Designing a minibinder against the flagellar protein FliT

The target is FliT from Dissulfurirhabdus thermomarina: MKALHALAEEIRGACRRLRDLSASFPGDRLPEDAALASFREFRRRLFLRLRDLLDRQAEVIGGLGDIPDGCLAPVLSAEMAALREVLDAEAVLRSRMREMGEALRSEMGRLRRGRRGLNGYRRAPSPAARFFEDAV

The starting binder has 77 residues: MIVRRRAATFVRLIARLNKAFKKAGKKDKGKSKKEFMKLFQEFIKDIVDVFEAYDDDFDELGVNRRLRKVLREDEER

Modelled complex:
Amino acid sequence: MKALHALAEEIRGACRRLRDLSASFPGDRLPEDAALASFREFRRRLFLRLRDLLDRQAEVIGGLGDIPDGCLAPVLSAEMAALREVLDAEAVLRSRMREMGEALRSEMGRLRRGRRGLNGYRRAPSPAARFFEDAV
Amino acid sequence: MIVRRRAATFVRLIARLNKAFKKAGKKDKGKSKKEFMKLFQEFIKDIVDVFEAYDDDFDELGVNRRLRKVLREDEER
């Protein structure tokens, strides 16, 4: 049972780090390529650690004989709440990525129409509602 | 959508597992453990699938940023 509690604490710590990383993704501008690559690498690293810890926990639980009532449920409930927080943060991250993708596709459409000889006459009147300006 | 569904399904799964462990009594702990292990491994697989799907989205953003850069450079010419 000590190994199970130790793994649960490590899993909760990994969840906090991954949640915080996901929440740190900028909502107001697309990061530079180097920053994006760094973010993906840290996210991948944290995810792989979380997966390893969960696999280890499954092995520990599988190796137990009888499981006493009330021992497993509190440990797993707290851990699963932390995992839910990660998934909620990841959903927000995905929503931000989708908005950035839509804004990119909209701008690419404008640039392509400008290439057909309308470039000087088709200025956007203001930033798109979905884009945040980089400078302010 | 998919991530929200899986998270909601997982919360229901945890509630079912907790309930199963509480109700099984001593006789049925083996069955409850086996079912828990199956559902737990399905959850691990679902997390892997979600993470991999989101990682593909980062690739798409990078490709589209590079394409936008090319289009902007052509406009300036």

The site is a long, mostly helical surface, and the binder's second helix makes most of the starting contacts. It runs from a hydrophobic patch around target L54, I61 and M80, past target F47 and a pocket lined by F25, F39 and M97, to target L104 and M108. Along the way it forms salt bridges with charged target residues, including R40, R94, E107 and R115. All structures and binding outcomes here come from computation, not from experiment.

Each candidate is made from, and compared with, the best design so far, called the working design.

1. Q: What happens when the binder takes F40I, D59L, N64Q and D74I together? A: The result is a predicted loss, so the starting design stays. Binder F40 originally rests against target L54, A58 and M80, and binder N64 against target L104 and M108, while the aspartates pair with target R40 and R115. Leucine and isoleucine cannot form those salt bridges, which may matter, but the candidate cannot be placed reliably and the cause remains open.

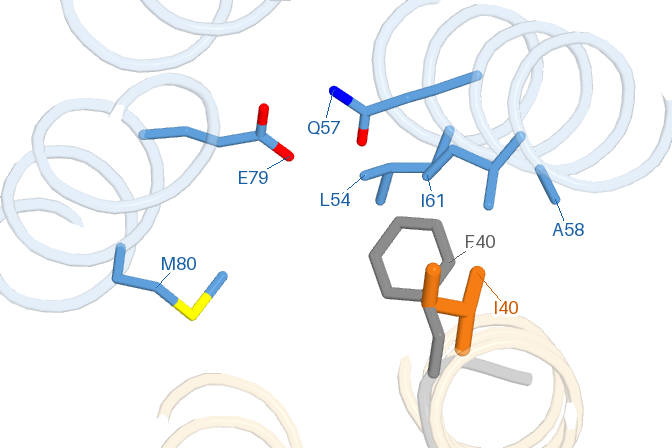
F40I near target L54, A58 and M80, with the old side chain gray, the new one orange and target residues blue. Here and below, any dashes link polar atoms that lie close in one sampled model; the text goes by what most predictions agree on, which may be fewer bonds.

2. Q: How does Y54A fare? A: It comes out ahead in the prediction and becomes the working design. The tyrosine lies against target E90 and R94, whereas alanine touches only R94. Alanine favors helices, and a small side chain may sit more easily than a ring beside these charged residues.

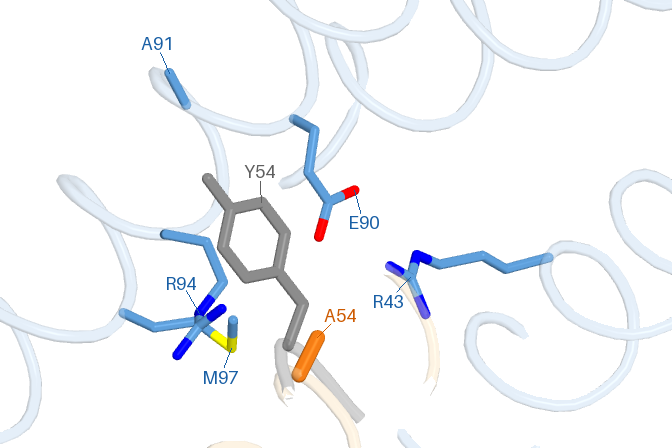
Y54A beside target E90 and R94.

3. Q: What about I47K, A54S and D74W? A: They bring a large predicted loss and are dropped. In the working design, I47 meets target F47, A54 meets target R94, and D74 grazes target R115. The candidate has no dependable pose to compare. A lysine charge in a hydrophobic contact is a plausible cost, although the other substitutions may contribute.

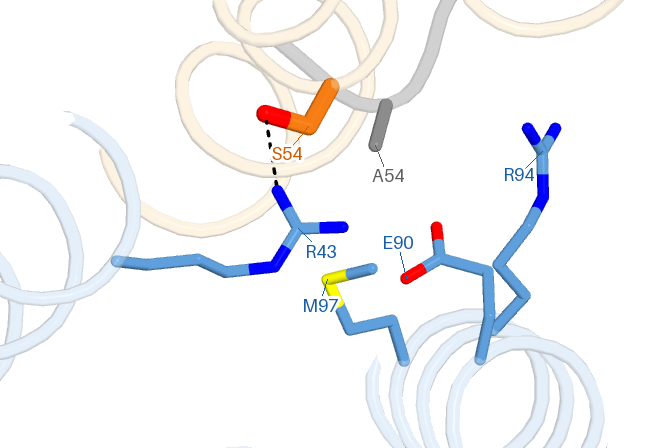
A54S with target R43, E90, R94 and M97.

4. Q: What does F36Q do on its own? A: It falls behind in the prediction, so F36 stays. The ring nestles against target I61 and L76, while glutamine finds no lasting partner. Binder I14 also loses target M80, and binder F40 loses target Q57. A polar amide seems a poor match for this hydrophobic patch.

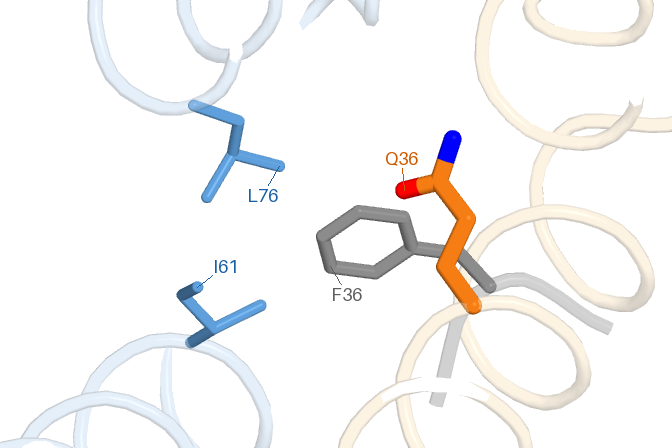
F36Q next to target I61 and L76.

5. Q: Where do D55S, F58L, L61Q and R72K leave the binder? A: Behind in the prediction, and none is kept. S55 gives up the salt bridge to target R40, and K72 the one to target E107. L58 reaches less of the pocket than phenylalanine does, while Q61 loses target M100 but hydrogen-bonds to the backbone of target M97 and G101. Binder N64 and L67 also leave target M108. The new hydrogen bonds apparently fail to offset the missing charge pairs and packing.

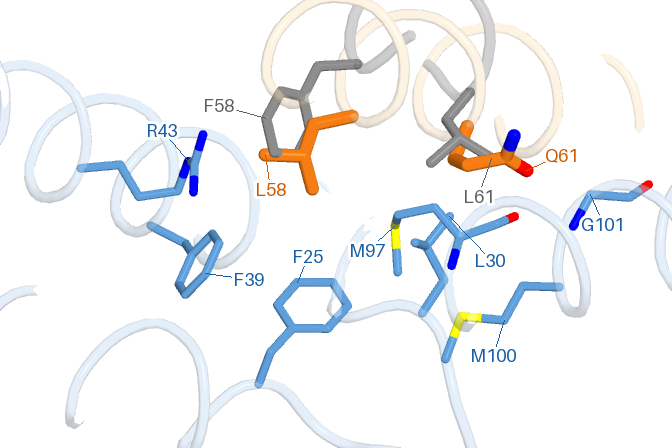
F58L and L61Q among target F25, L30, F39, M97 and G101.

6. Q: Suppose F58L comes with L39E and D59E instead? A: This is a predicted gain, and all three enter the working design. L58 keeps target F25, F39, R40 and M97 but lets go of L36, R43 and L93. E59 leans on target R40 without the former salt bridge, binder position 39 has no stable contact either way, and binder K29 gains target D66. These contacts do not explain the gain, but leucine is evidently acceptable at 58 in this company.

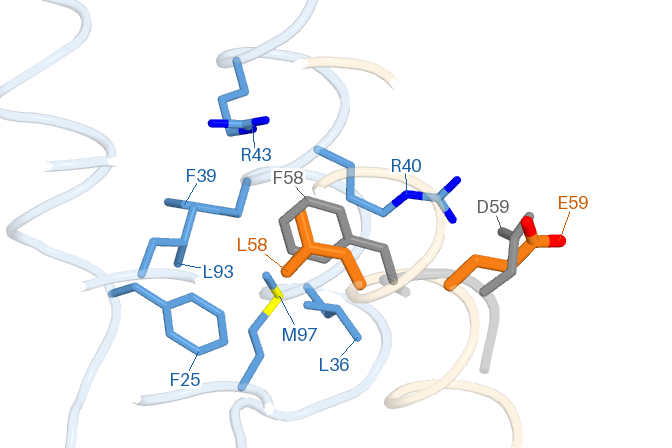
F58L and D59E with target F25, F39, R40 and M97.

7. Q: How does L71E compare? A: The prediction is about level, and L71 remains. Leucine contacts target M108, L111 and R112. Glutamate keeps target L111 and forms salt bridges with R112 and R115, while binder N64 loses target M108. Charge pairing may roughly repay the lost hydrophobic contact.

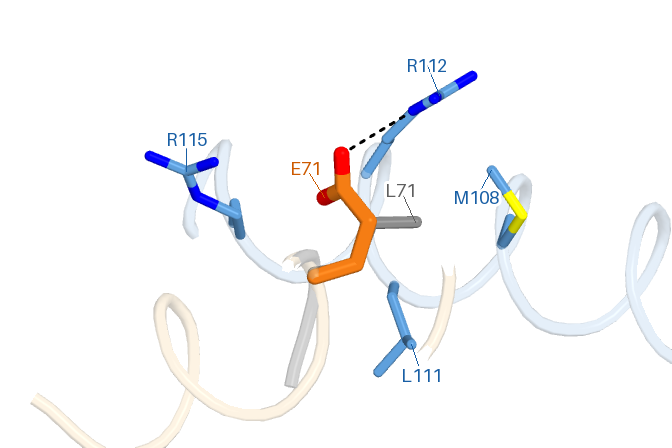
L71E facing target M108, L111, R112 and R115.

8. Q: What follows from R65L? A: Little changes in the prediction, so it is not adopted. Arginine touches target L30, hydrogen-bonds to the backbone of P31 and pairs with E32 and D33. Leucine instead makes nonpolar contact with target L30, P31 and L104, and binder L61 trades target L30 and M97 for L36. This region appears to accept either chemistry.

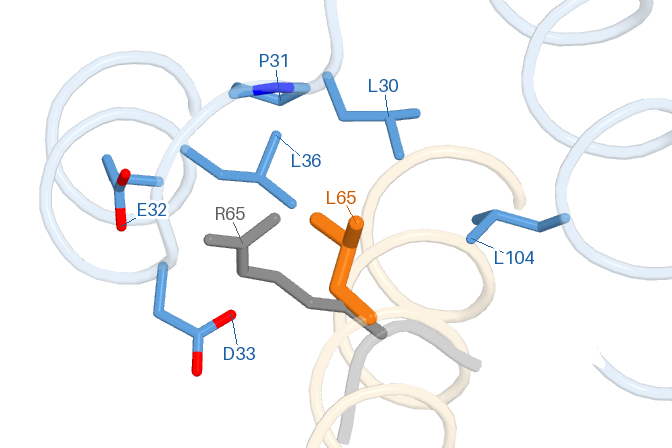
R65L near target L30, P31, E32, D33 and L104.

9. Q: And N64R? A: It is a predicted tie, leaving N64 in place. Asparagine sits against target L104 and M108, whereas arginine hydrogen-bonds to the backbone of target G101. Binder L67 also picks up target F132, so the exchanges may simply cancel.

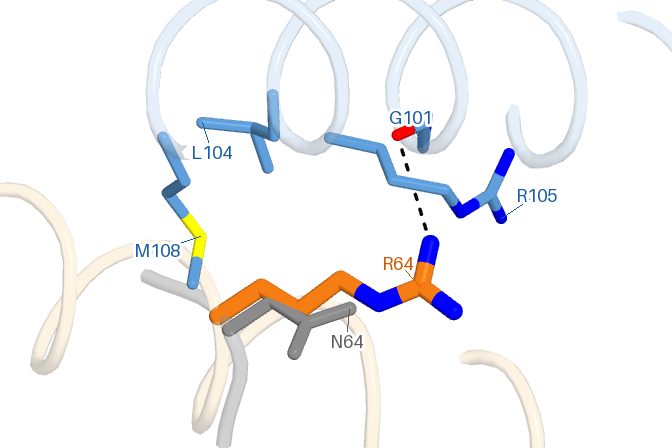
N64R alongside target G101, L104 and M108.

10. Q: What is the effect of R5Q, in the first helix? A: The candidate comes out about even in the prediction and is set aside. Neither side chain holds a contact with the target, which fits that result. Elsewhere, binder E59 gains a salt bridge to target R40 and binder K29 loses target D66.

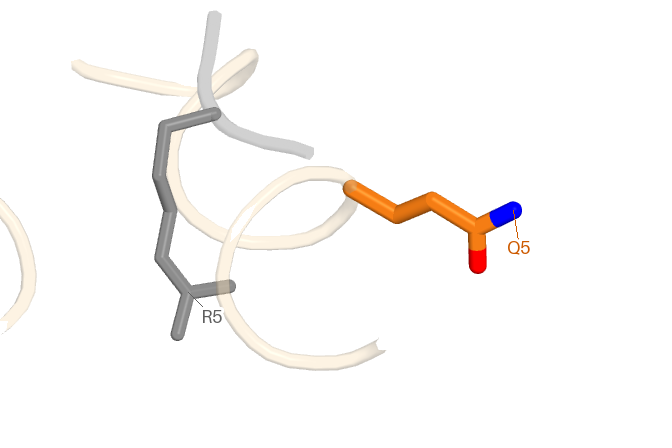
R5Q, with the old binder overlaid on the new pose and no target residue near enough to draw.

11. Q: How do K33V, L61M, R68P and D74E fare together? A: They come out far behind in the prediction and are discarded. V33 retains target I67 but lacks lysine's hydrogen bonds to the backbone of target I61, G62 and L64. P68 keeps only target M108, losing L104 and the E107 salt bridge, and E74 loses the pairing with target R115. M61 keeps leucine's partners and adds target F25. The pose also shifts. Proline within a helix and the missing polar contacts are reasonable suspects, but none is tested alone.

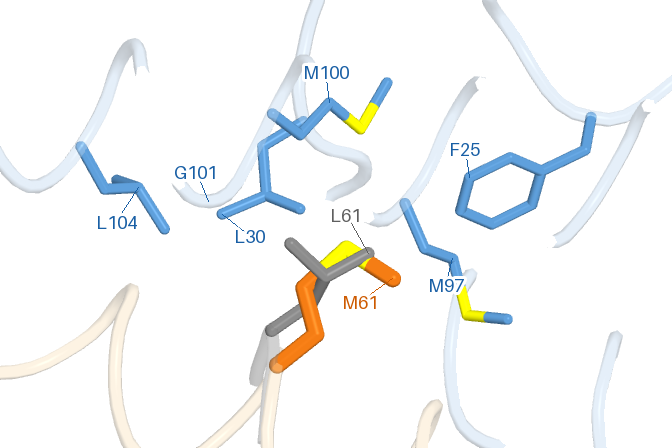
L61M amid target F25, L30, M97 and M100.

12. Q: What comes of V3A, I14R, F40N and V48A? A: There is no clear predicted change, and the working design stands. A3 loses a faint contact with target R94, position 14 switches from target M80 to L87, N40 only brushes target L54 and A58, and A48 keeps target F47 but not R51. Meanwhile binder F10, L17 and F21 gain target A91, L83 and M80, respectively. These contacts may compensate, and the ring at 40 looks dispensable here.

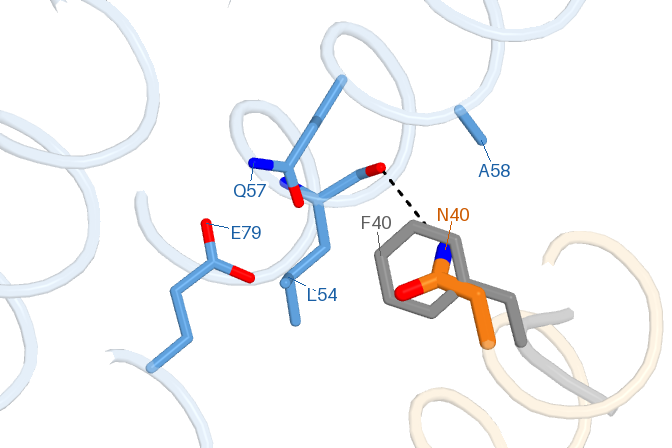
F40N by target L54, Q57, A58 and E79.

13. Q: What does K23I do? A: It gives a predicted gain and is carried forward. Neither lysine nor isoleucine steadily touches the target, so direct contact offers no explanation. Binder F10, L13 and L17 gain target A91, L87 and L83, while binder I14 loses target M80 and binder F21 loses target L72 and L76. The substitution may act indirectly, through how the first helix settles.

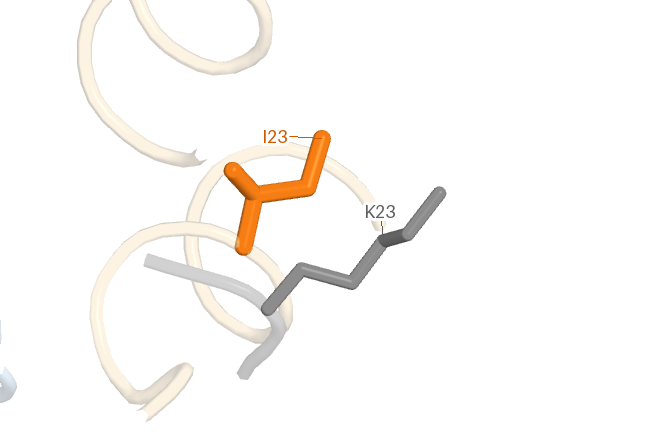
K23I, with the old binder superimposed on the new pose and no target residue within drawing range.

14. Q: Where do F40R, F43L, E52F and R65L lead? A: The candidate comes out ahead in the prediction, and all four join the working design. Binder F40 touches target L54 and A58; its arginine replacement lies along target L54 and M80, hydrogen-bonds to Q57 and the L54 backbone, and pairs with E79. A long chain with a charged tip seems suited to this mixed surface. L43 adds target M80 and R84 to L83, F52 reaches target F47 where glutamate had no partner, and L65 again trades polar contacts for nonpolar ones.

The pose shifts too, with binder K31 forming a backbone hydrogen bond to target G70 as first-helix contacts fall away. No single substitution can take the credit, and R65L alone was neutral earlier.

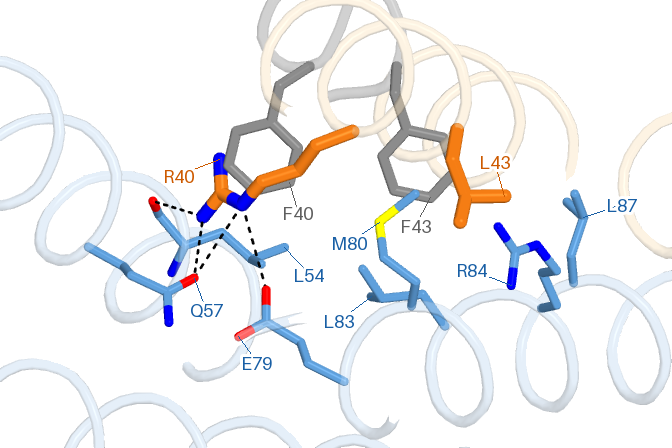
F40R and F43L with target L54, Q57, E79, M80, L83 and R84.

15. Q: What about L13F? A: The prediction hardly moves, and L13 is retained. In this pose neither residue has a persistent target contact, so the larger ring presumably has little to add.

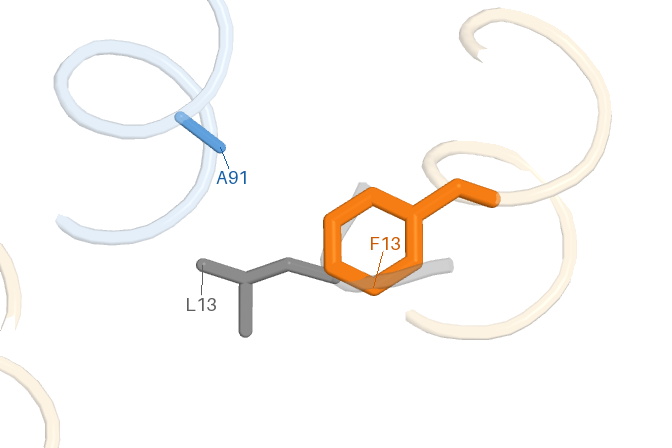
L13F near target A91, with the old binder laid over the new pose.

16. Q: How do F10L, D57E and L65V compare? A: They draw level in the prediction and are not kept. Position 10 stays off the target, E57 preserves the salt bridge to target R94 and the contact with M97, and V65 keeps target L30 while swapping P31 and L104 for D33. Some neighboring contacts disappear, but conserving each side chain's character may be enough.

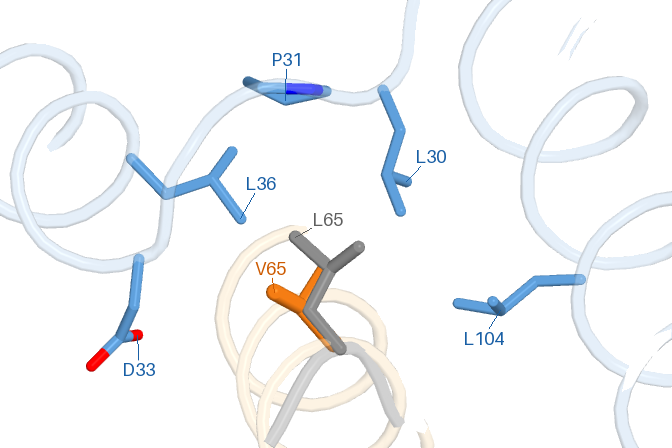
L65V beside target L30, P31, D33 and L104.

17. Q: What happens with V3E, D55E and E59K? A: Neither a gain nor a loss is predicted, so the working design is unchanged. Position 3 has no regular target partner before or after. E55 pairs with target R40 and R43 rather than R40 and R44, and K59 still touches target R40 without a salt bridge. An acid at 59 therefore seems optional, at least while 55 supplies one.

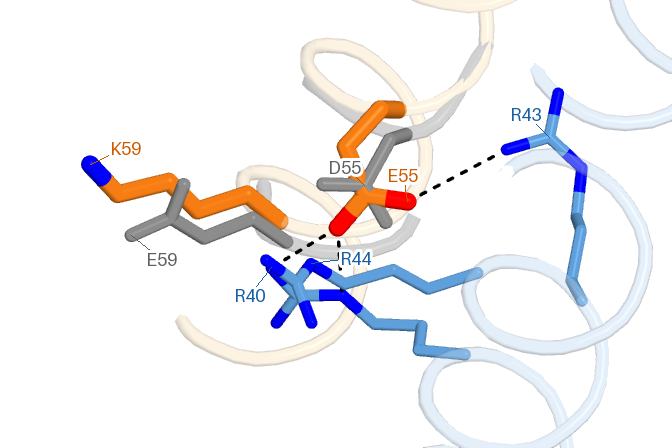
D55E and E59K facing target R40, R43 and R44.

The best design overall is candidate 14, which comes out far ahead of the start in the prediction and has a confidently modelled interface. It carries K23I, L39E, F40R, F43L, E52F, Y54A, F58L, D59E and R65L: MIVRRRAATFVRLIARLNKAFKIAGKKDKGKSKKEFMKERQELIKDIVDVFFAADDDLEELGVNLRLRKVLREDEER

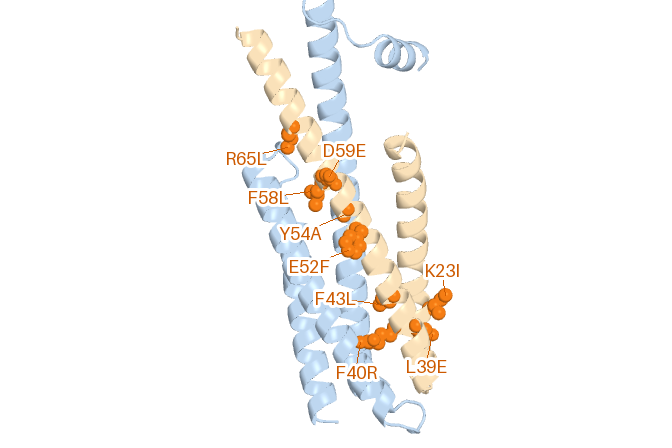
The whole final complex, with the target pale blue, the binder pale orange and side chains that differ from the start as orange spheres.

What, then, does this target want? The predictions favor a long helix with a hydrophobic face and charged borders. Binder F36 lies against target L72, A73 and L76, and has the clearest individual case for staying hydrophobic. Binder L43 and I47 cover the area around target L83, and binder V48, F51 and F52 gather at target F47. Binder L58 and L61 occupy the pocket around target F25 and M97. At position 54, small alanine is favored over tyrosine.

Along the borders, the favored design sets acids at 55, 57 and 74 against target R40, R94 and R115, and arginines at 68 and 72 against target E107. Binder K33 hydrogen-bonds to the target backbone, and binder R40 reaches target Q57 and E79. Support for these polar choices comes from modelled contacts and grouped substitutions, so their individual worth is uncertain. Positions 65 and 71 accept either leucine or a complementary charge.

The predictions argue against glutamine at 36 and, less directly, against lysine at 47, proline at 68 or removing several salt bridges at once.